# Antibody Fv variants against a DUF551 domain-containing protein

The target is a DUF551 domain-containing protein from Alphaproteobacteria.

Target sequence: MNVDWISIADKVPDDGTNVLVTTEYAGKRYVTAAHRHGAFWLGSESHEVLLGDVVAWVELPEPWSS

Starting Fv, with each chain numbered sequentially: VH: EVQLVESGGGLVQPGRSLKLSCLASGSTIIFDLMKWIRQAPGKGLEWVASISRDGGKTYYADTVKGRFTISRDNARNTLYLQMTSLRSEDTALYYCAAEGQQINGQPRFFWGPGTVVTVSS VL: EIVLTQSPTTMAASPGEKVTLNCLASSSVSFMTWYQQKSGASPKLWIYGTSNLVSGVPNRFSGSGSGTSYSLAISSMEAEDVATYYCLHFDLSGPETFGAGTKLELK

Predicted complex (target, then binder):
Amino acid sequence: MNVDWISIADKVPDDGTNVLVTTEYAGKRYVTAAHRHGAFWLGSESHEVLLGDVVAWVELPEPWSS
Amino acid sequence: EVQLVESGGGLVQPGRSLKLSCLASGSTIIFDLMKWIRQAPGKGLEWVASISRDGGKTYYADTVKGRFTISRDNARNTLYLQMTSLRSEDTALYYCAAEGQQINGQPRFFWGPGTVVTVSS
Amino acid sequence: EIVLTQSPTTMAASPGEKVTLNCLASSSVSFMTWYQQKSGASPKLWIYGTSNLVSGVPNRFSGSGSGTSYSLAISSMEAEDVATYYCLHFDLSGPETFGAGTKLELK
């Protein structure tokens, strides 16, 4: 299944909406769940400010069900 | 080069209204959050109101809720603060502030020089 | 809801002294933000995410803390560090809260 990442240059999610983000830090990219307040992104579990540049996001998938 | 310039401050009597404006120049970037912060003479900073990128979410300090309305016009790169029922304790220098997405590990934060509002009889 | 209490209200330090400014939150928070404001100037973001220095901030500055207790430290005071320092809290709820500030003076 393809993930349709959205560049933050095109669009940002609504403040407080829990999403997956791609961050770029020290030349490497990572995926984590986060939500935005203004220019800051907060980790969904840690509630701490993400340090890398957020470059893209996508809505969280629905939980897997059997 | 981004610059924020506030305007619309002045001397008004208690109970009157003022509308502040803040023009962002030097960039076509739509800021992710814009804010008003005020500072009474000789006092500390007080957050007044914030507005999200598309204007869909607004937040107010309890001291101004119901009297002040924050809005933005992204086509004109302008932030507004409509102030009504002004009180002497609203006397302050009002700063416009804006936040842009982090680039190359650097947060991009901008502040204007402020516009003075004096509420006095 | 969060109240930030900064201490001391005013501090004087000689060049070369270590300086520590404190910010106490009324309940546990996940991080702290710090602003520097020089007399007659607009505030500048100084430290974000508790310990991350904004580009251009001298390495003699540091931020630390967790829970309710946060601090900004200067390892060796310099004249250009004279300013008022504010801690700031925000989270997903949207409202933001400044502390009352600590005025740092040269002794």

Every structure here is predicted, and every outcome is computed from those predicted interfaces rather than measured.

1. We begin with heavy-chain L33->V, in CDR-H1, which is predicted to be neutral. Leucine rests against target H37 and G38, while the shorter valine makes no lasting contact. Elsewhere, heavy-chain K57 loses its hydrogen bond to the backbone of target D15, heavy-chain R53 gains one to the backbone of target I8, and light-chain L92 reaches target G16 and H37. The gains and losses may simply cancel. The starting design remains the current lead.

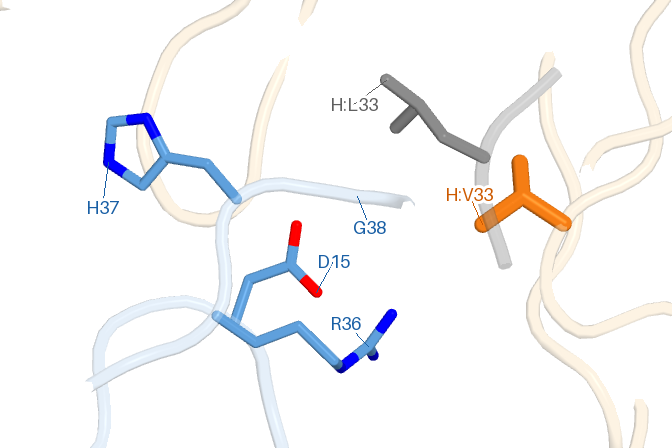
Heavy-chain L33->V, with the old side chain in gray, the new one in orange and target D15, R36, H37 and G38 in blue. Here and below, any dashes link polar atoms that lie close in one sampled model; a bond that most other predictions lack is treated as absent in the text.

2. Heavy-chain R53->M, in CDR-H2, ranks lower. Arginine lies against target V12, a contact that a nonpolar methionine might seem able to keep. Yet the variant has no reliably predicted placement on the target, so we cannot read its contacts. Arginine's charge may matter near acidic target D14 and D15, but that is conjecture. R53 stays.

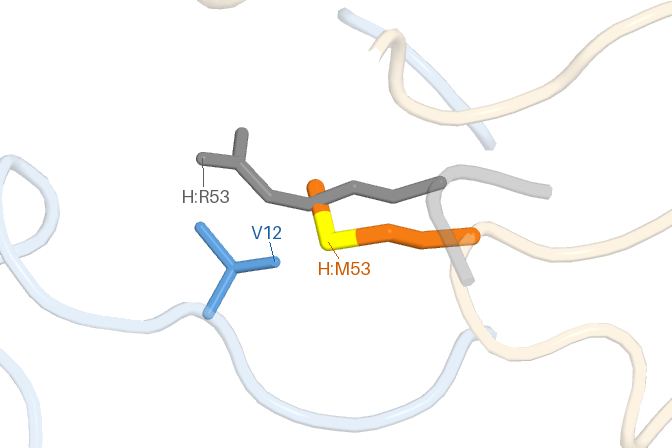
Heavy-chain R53->M, shown with target V12.

3. The calculation favors heavy-chain G100->V/G105->N, a pair in CDR-H3. Position 100 only grazes target A39, before and after. Asparagine 105 keeps the backbone hydrogen bond to target D53, and also packs against target G52 and bonds to its backbone. Heavy-chain P107 meets target F40 and heavy-chain S52 meets target D15, although heavy-chain Q101 leaves target I8 and heavy-chain Q102 stops bonding to target D53. Replacing glycines could stiffen the loop, but we cannot credit either substitution separately. Both enter the current lead.

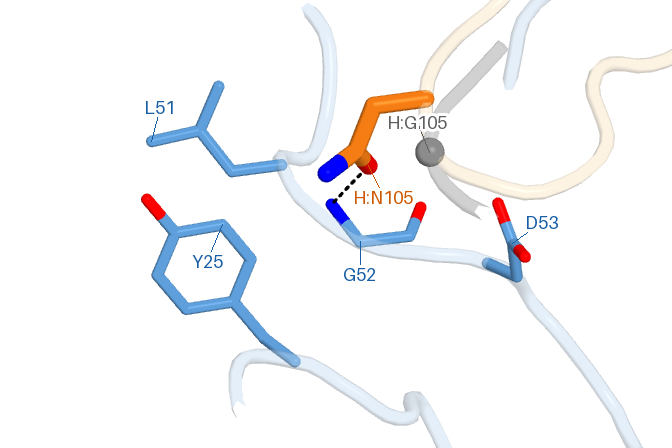
Heavy-chain G105->N, shown with target Y25, L51, G52 and D53.

4. Light-chain S30->A/F90->S is predicted to be strongly deleterious. In the current lead, S30 in CDR-L1 touches target H47, and F90 in CDR-L3 sits against the rings of target H37 and F40. The variant cannot be placed with confidence. Trading a phenyl ring for a small hydroxyl group would plausibly leave a gap, although the alanine may contribute too. We keep neither substitution.

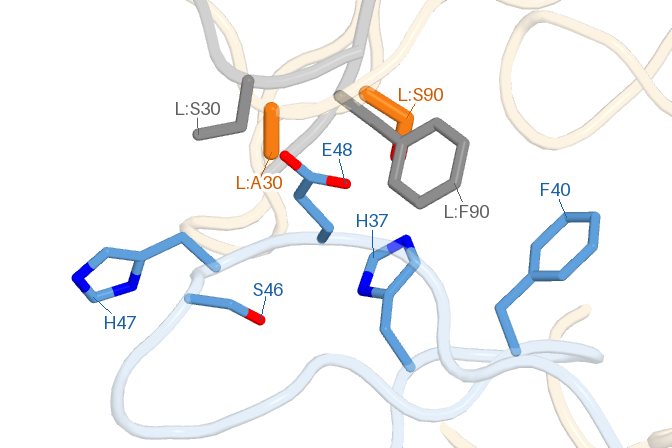
Light-chain S30->A/F90->S laid onto the earlier design's pose, with target H37, F40, S46, H47 and E48.

5. Light-chain S30->H ranks higher and becomes the current lead. Histidine packs against target H47, just as serine does, so the contacts alone do not explain the gain. A reasonable inference is that an imidazole ring offers the target histidine a broader surface while remaining polar enough for the neighboring target S46 and E48.

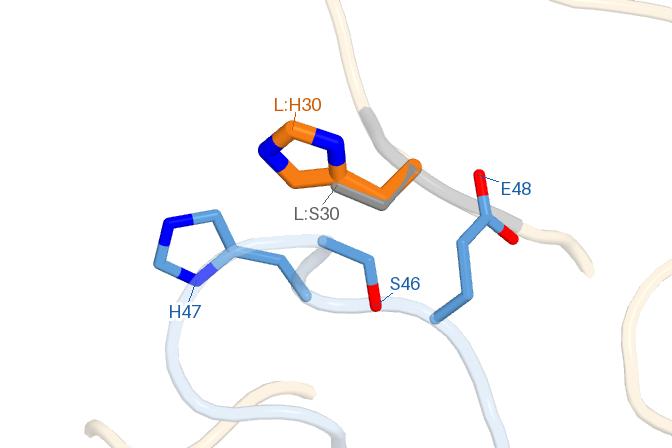
Light-chain S30->H, shown with target S46, H47 and E48.

6. Heavy-chain Q102->H, in CDR-H3, is disfavored by the calculation. Glutamine 102 hydrogen-bonds to the backbone of target G52, and its own backbone pairs with that of target A39. Histidine holds no stable contact at all. Heavy-chain D32 gains packing on target R36 and light-chain E96 bonds to target H37, apparently without making up the loss. A flexible amide may reach the target backbone more easily than a rigid ring, and Q102 is retained.

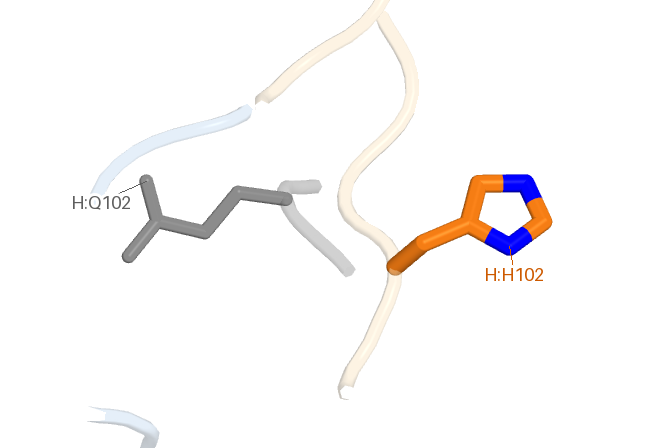
Heavy-chain Q102->H, with the old binder laid onto the new pose and no target residue close enough to be drawn.

7. Light-chain D91->M/E96->S, in CDR-L3, ranks far lower. In the current lead, D91 just brushes target H37 and L42, and E96 just brushes target H37. Such faint contacts do not explain why the variant lacks a dependable pose. The two acidic side chains may help shape the loop or complement the nearby target histidines, and both are left in place.

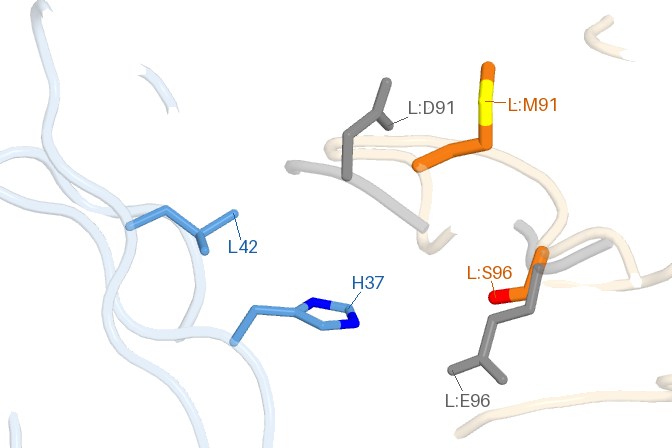
Light-chain D91->M/E96->S laid onto the earlier design's pose, with target H37 and L42.

8. Heavy-chain D32->Q, in CDR-H1, is predicted to be deleterious. In the current lead, aspartate forms a salt bridge with target R36 and packs against target G38. Glutamine still touches G38, and it packs against and hydrogen-bonds to R36, but it carries no charge. Nearby, heavy-chain R53 exchanges packing on target V12 for hydrogen bonds involving target V12 and D14. The simplest reading is that a neutral hydrogen bond is a poor replacement for the charge pair. D32 stays.

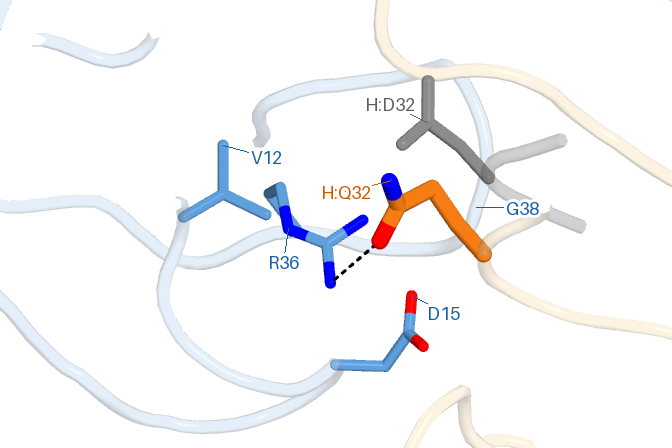
Heavy-chain D32->Q, shown with target V12, D15, R36 and G38.

9. The calculation disfavors light-chain D91->Q. Aspartate lightly touches target H37 and L42, and glutamine lightly touches only H37. Light-chain F90 picks up target L42, while across the interface heavy-chain S52 and K57 come away from target D15. As in variant 7, losing this aspartate accompanies a lower rank, which suggests an indirect role in how the Fv sits. The current lead is unchanged.

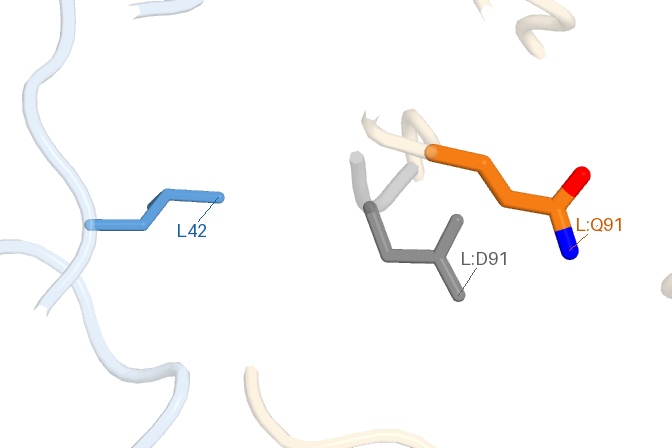
Light-chain D91->Q, shown with target L42.

10. Light-chain L92->S, also in CDR-L3, is predicted to be beneficial. Leucine packs against target H35 and L42, whereas serine keeps only H35. Heavy-chain R53 also ends up near the like charge of target R36, so the contacts give no obvious reason for the gain. Perhaps a small polar side chain suits the histidine better, or relieves crowding. We carry S92 forward in the current lead.

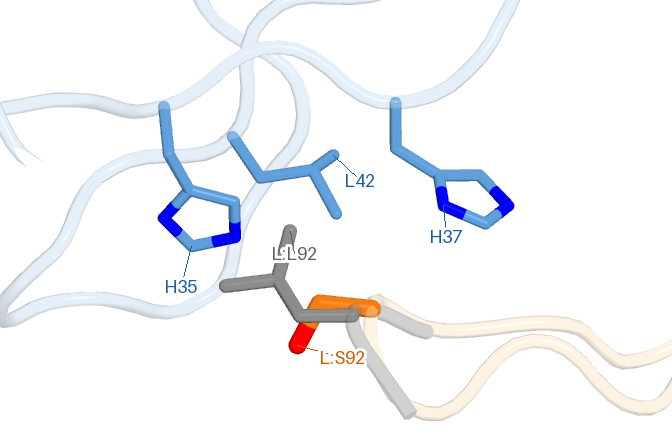
Light-chain L92->S, shown with target H35, H37 and L42.

11. Heavy-chain L33->R/N105->G with light-chain F90->W is strongly disfavored. Arginine 33 trades leucine's contact with target G38 for a salt bridge to target D15. Glycine 105 keeps the backbone bond to target D53 but gives up target G52. The whole pose shifts, and tryptophan 90 lies against target D15, H37 and G38, bonding to H37 but missing phenylalanine's contact with target F40. New salt bridges, including one from heavy-chain K57 to target D14, apparently do not compensate for the displacement. We cannot assign the loss to one substitution, and the set is dropped.

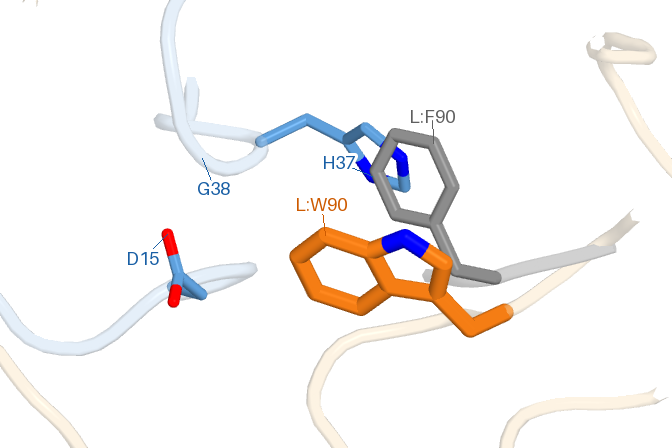
Light-chain F90->W, with the old binder laid onto the new pose and target D15, H37 and G38 drawn.

12. Heavy-chain D32->I with light-chain F31->W/D91->L also ranks far lower. Its placement is too uncertain to give contacts. Isoleucine cannot form the salt bridge to target R36, tryptophan enlarges the CDR-L1 ring that rests on target L42 and V49, and leucine removes the acid near target H37. Variants 8 and 9 already argue for keeping both aspartates, so we learn little about tryptophan itself. None of these is kept.

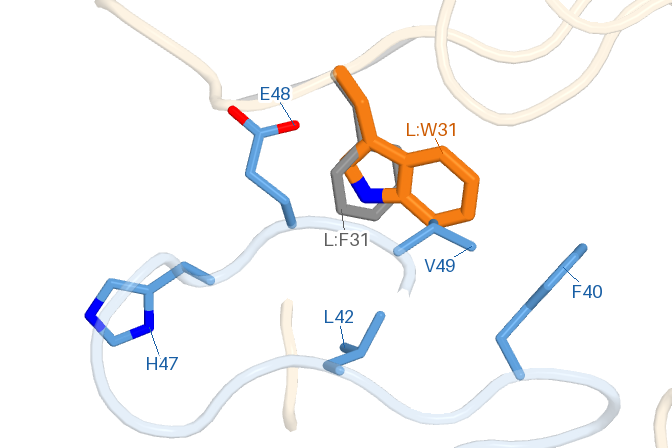
Light-chain F31->W laid onto the earlier design's pose, with target F40, L42, H47, E48 and V49.

13. Heavy-chain E99->D/Q102->R, in CDR-H3, is predicted to be highly deleterious. Glutamate 99 packs against target A39 and bonds to its backbone; aspartate touches target G38 and A39 but lacks that bond here. Arginine 102 loses glutamine's bonds to the target backbone and merely skims target I8, A39, L50 and G52. Heavy-chain N104 also loses its backbone bond to target D53. The loop seems to loosen its hold, which fits variant 6, though the two effects are not separated. The current lead stands.

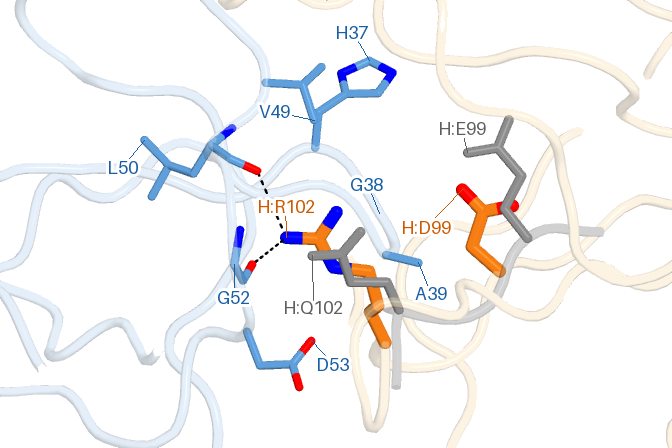
Heavy-chain E99->D/Q102->R, shown with target H37, G38, A39, V49, L50, G52 and D53.

14. The calculation strongly disfavors heavy-chain L33->T with light-chain Y48->L/G94->L. In the current lead, L33 touches target G38, the framework residue Y48 packs against target F40, and G94 in CDR-L3 lies at the edge of target H37. No trustworthy pose emerges for the variant. Losing the ring beside F40 could be costly, as could putting a bulky side chain where glycine allows a tight turn, but neither is tested alone. We discard the set.

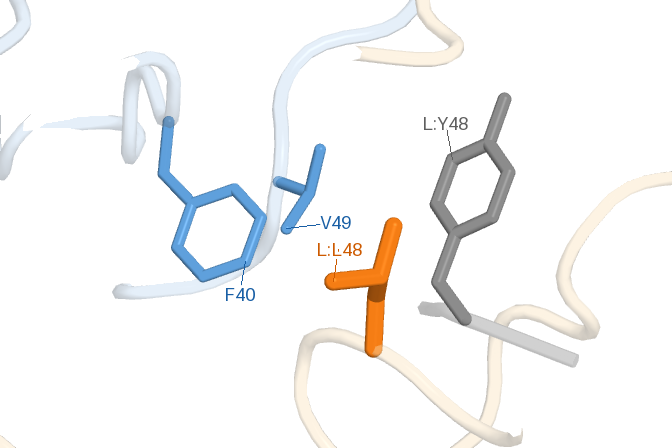
Light-chain Y48->L, shown with target F40 and V49.

15. Heavy-chain L33->R/N104->R ranks lower. Arginine 33 again leaves target G38 for a salt bridge with target D15, and heavy-chain D32 now sits near that same negative charge. In CDR-H3, asparagine 104 makes a backbone hydrogen bond to target D53, while arginine hardly reaches it despite their opposite charges. Heavy-chain Q101 also loses its bond to target W41. The new salt bridge seems not to repay these losses, and neither arginine is adopted.

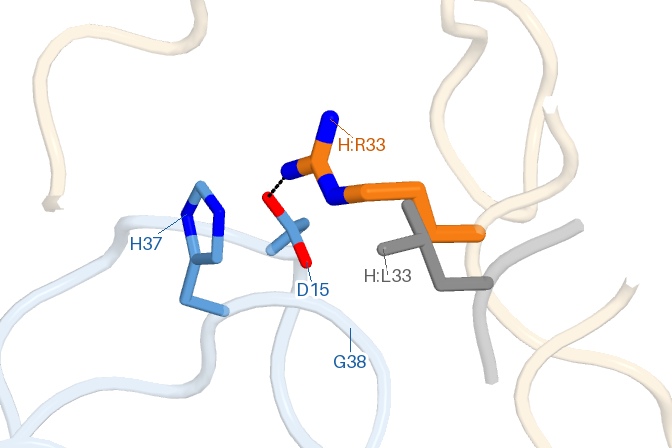
Heavy-chain L33->R, shown with target D15, H37 and G38.

16. Heavy-chain E99->D/N105->G with light-chain F90->W is favored by the calculation and becomes the current lead. Aspartate 99 packs against target G38 and A39, this time keeping the bond to the A39 backbone. Glycine 105 gives up target G52 but still bonds to target D53. Tryptophan 90 retains target H37 and F40 and extends to L42. Heavy-chain Y59 gains target H37 and heavy-chain Q101 bonds to target R36, while heavy-chain Q102 loses its backbone pairing with target A39. No single substitution can claim the gain. Still, variant 11 differs only in having R33 and E99, and variant 13 pairs D99 with R102, so these substitutions appear to depend on their company.

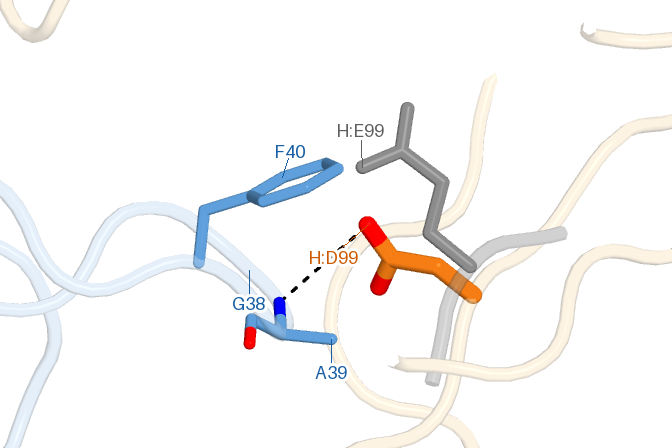
Heavy-chain E99->D, shown with target G38, A39 and F40.

17. Heavy-chain L33->D/V100->I with light-chain F31->Y ranks far lower, and the pose moves. Aspartate 33 leaves target G38 and forms a salt bridge with target R36, but it sits near the like charge of target D15. Heavy-chain D32 loses its own bridge to R36 and its packing on target G38 and A39. Isoleucine 100, like valine, scarcely touches target A39. Tyrosine 31 keeps target L42 but leaves V49 to pack against and bond to H37. The new acid may displace D32, although the tyrosine could also drive the shift. The current lead is retained.

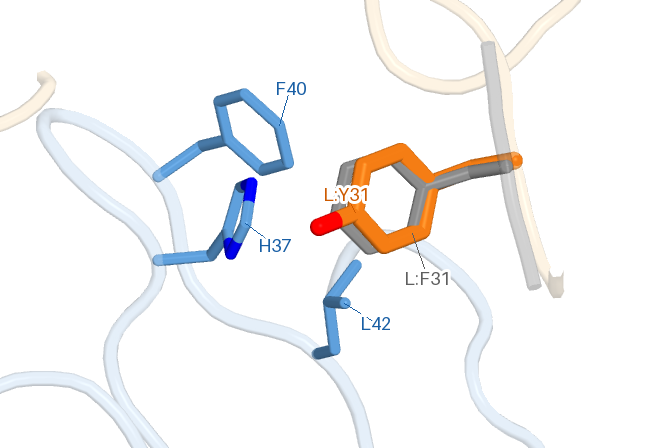
Light-chain F31->Y, with the old binder laid onto the new pose and target H37, F40 and L42 drawn.

The best design overall is variant 16, which ranks far higher than the start and has a confidently predicted interface. It carries heavy-chain E99->D/G100->V and light-chain S30->H/F90->W/L92->S, with heavy-chain position 105 back to glycine.

Final Fv: VH: EVQLVESGGGLVQPGRSLKLSCLASGSTIIFDLMKWIRQAPGKGLEWVASISRDGGKTYYADTVKGRFTISRDNARNTLYLQMTSLRSEDTALYYCAADVQQINGQPRFFWGPGTVVTVSS VL: EIVLTQSPTTMAASPGEKVTLNCLASSSVHFMTWYQQKSGASPKLWIYGTSNLVSGVPNRFSGSGSGTSYSLAISSMEAEDVATYYCLHWDSSGPETFGAGTKLELK

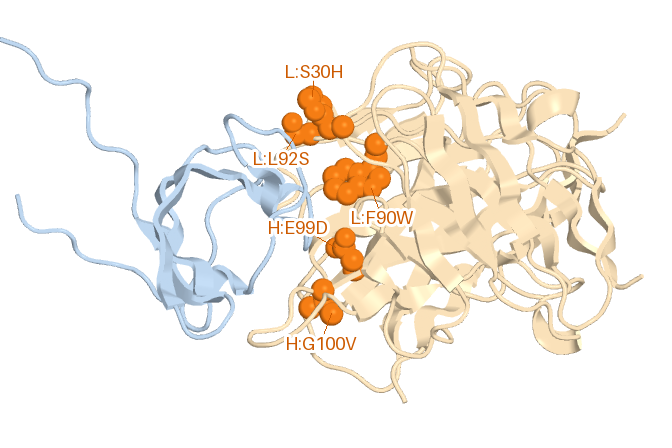
The whole final complex, with the target in pale blue, the binder in pale orange and side chains that differ from the start as orange spheres.

So what does this target want? The predictions favor a binder centered on the strands and turn from target H35 to L42. Aromatic side chains cover much of this surface: light-chain W90 spans target H37, F40 and L42, light-chain Y48 and heavy-chain F109 meet F40, and light-chain F31 covers target L42 and V49. Variants that remove the ring at light-chain 48 or 90 rank far lower, though always with other substitutions present.

The polar preferences are specific. Single substitutions support aspartate at heavy-chain 32, opposite target R36, histidine at light-chain 30, against target H47, and a small serine at light-chain 92, which in the final model hydrogen-bonds to target H35. In CDR-H3, the favored arrangement has an acid at 99 bonding to the backbone of target A39, Q101 bonding to target R36 and W41, and the backbone at 105 bonding to target D53.

The predictions also favor keeping heavy-chain R53 and Q102 and light-chain D91, even though none makes a prominent contact in the final model. Heavy-chain 33 appears best left nonpolar: valine is tolerated, while every variant with a charge there ranks lower despite forming a salt bridge. Above all, the calculation argues against adding contacts at the price of shifting the pose or weakening the hold on target R36 through F40.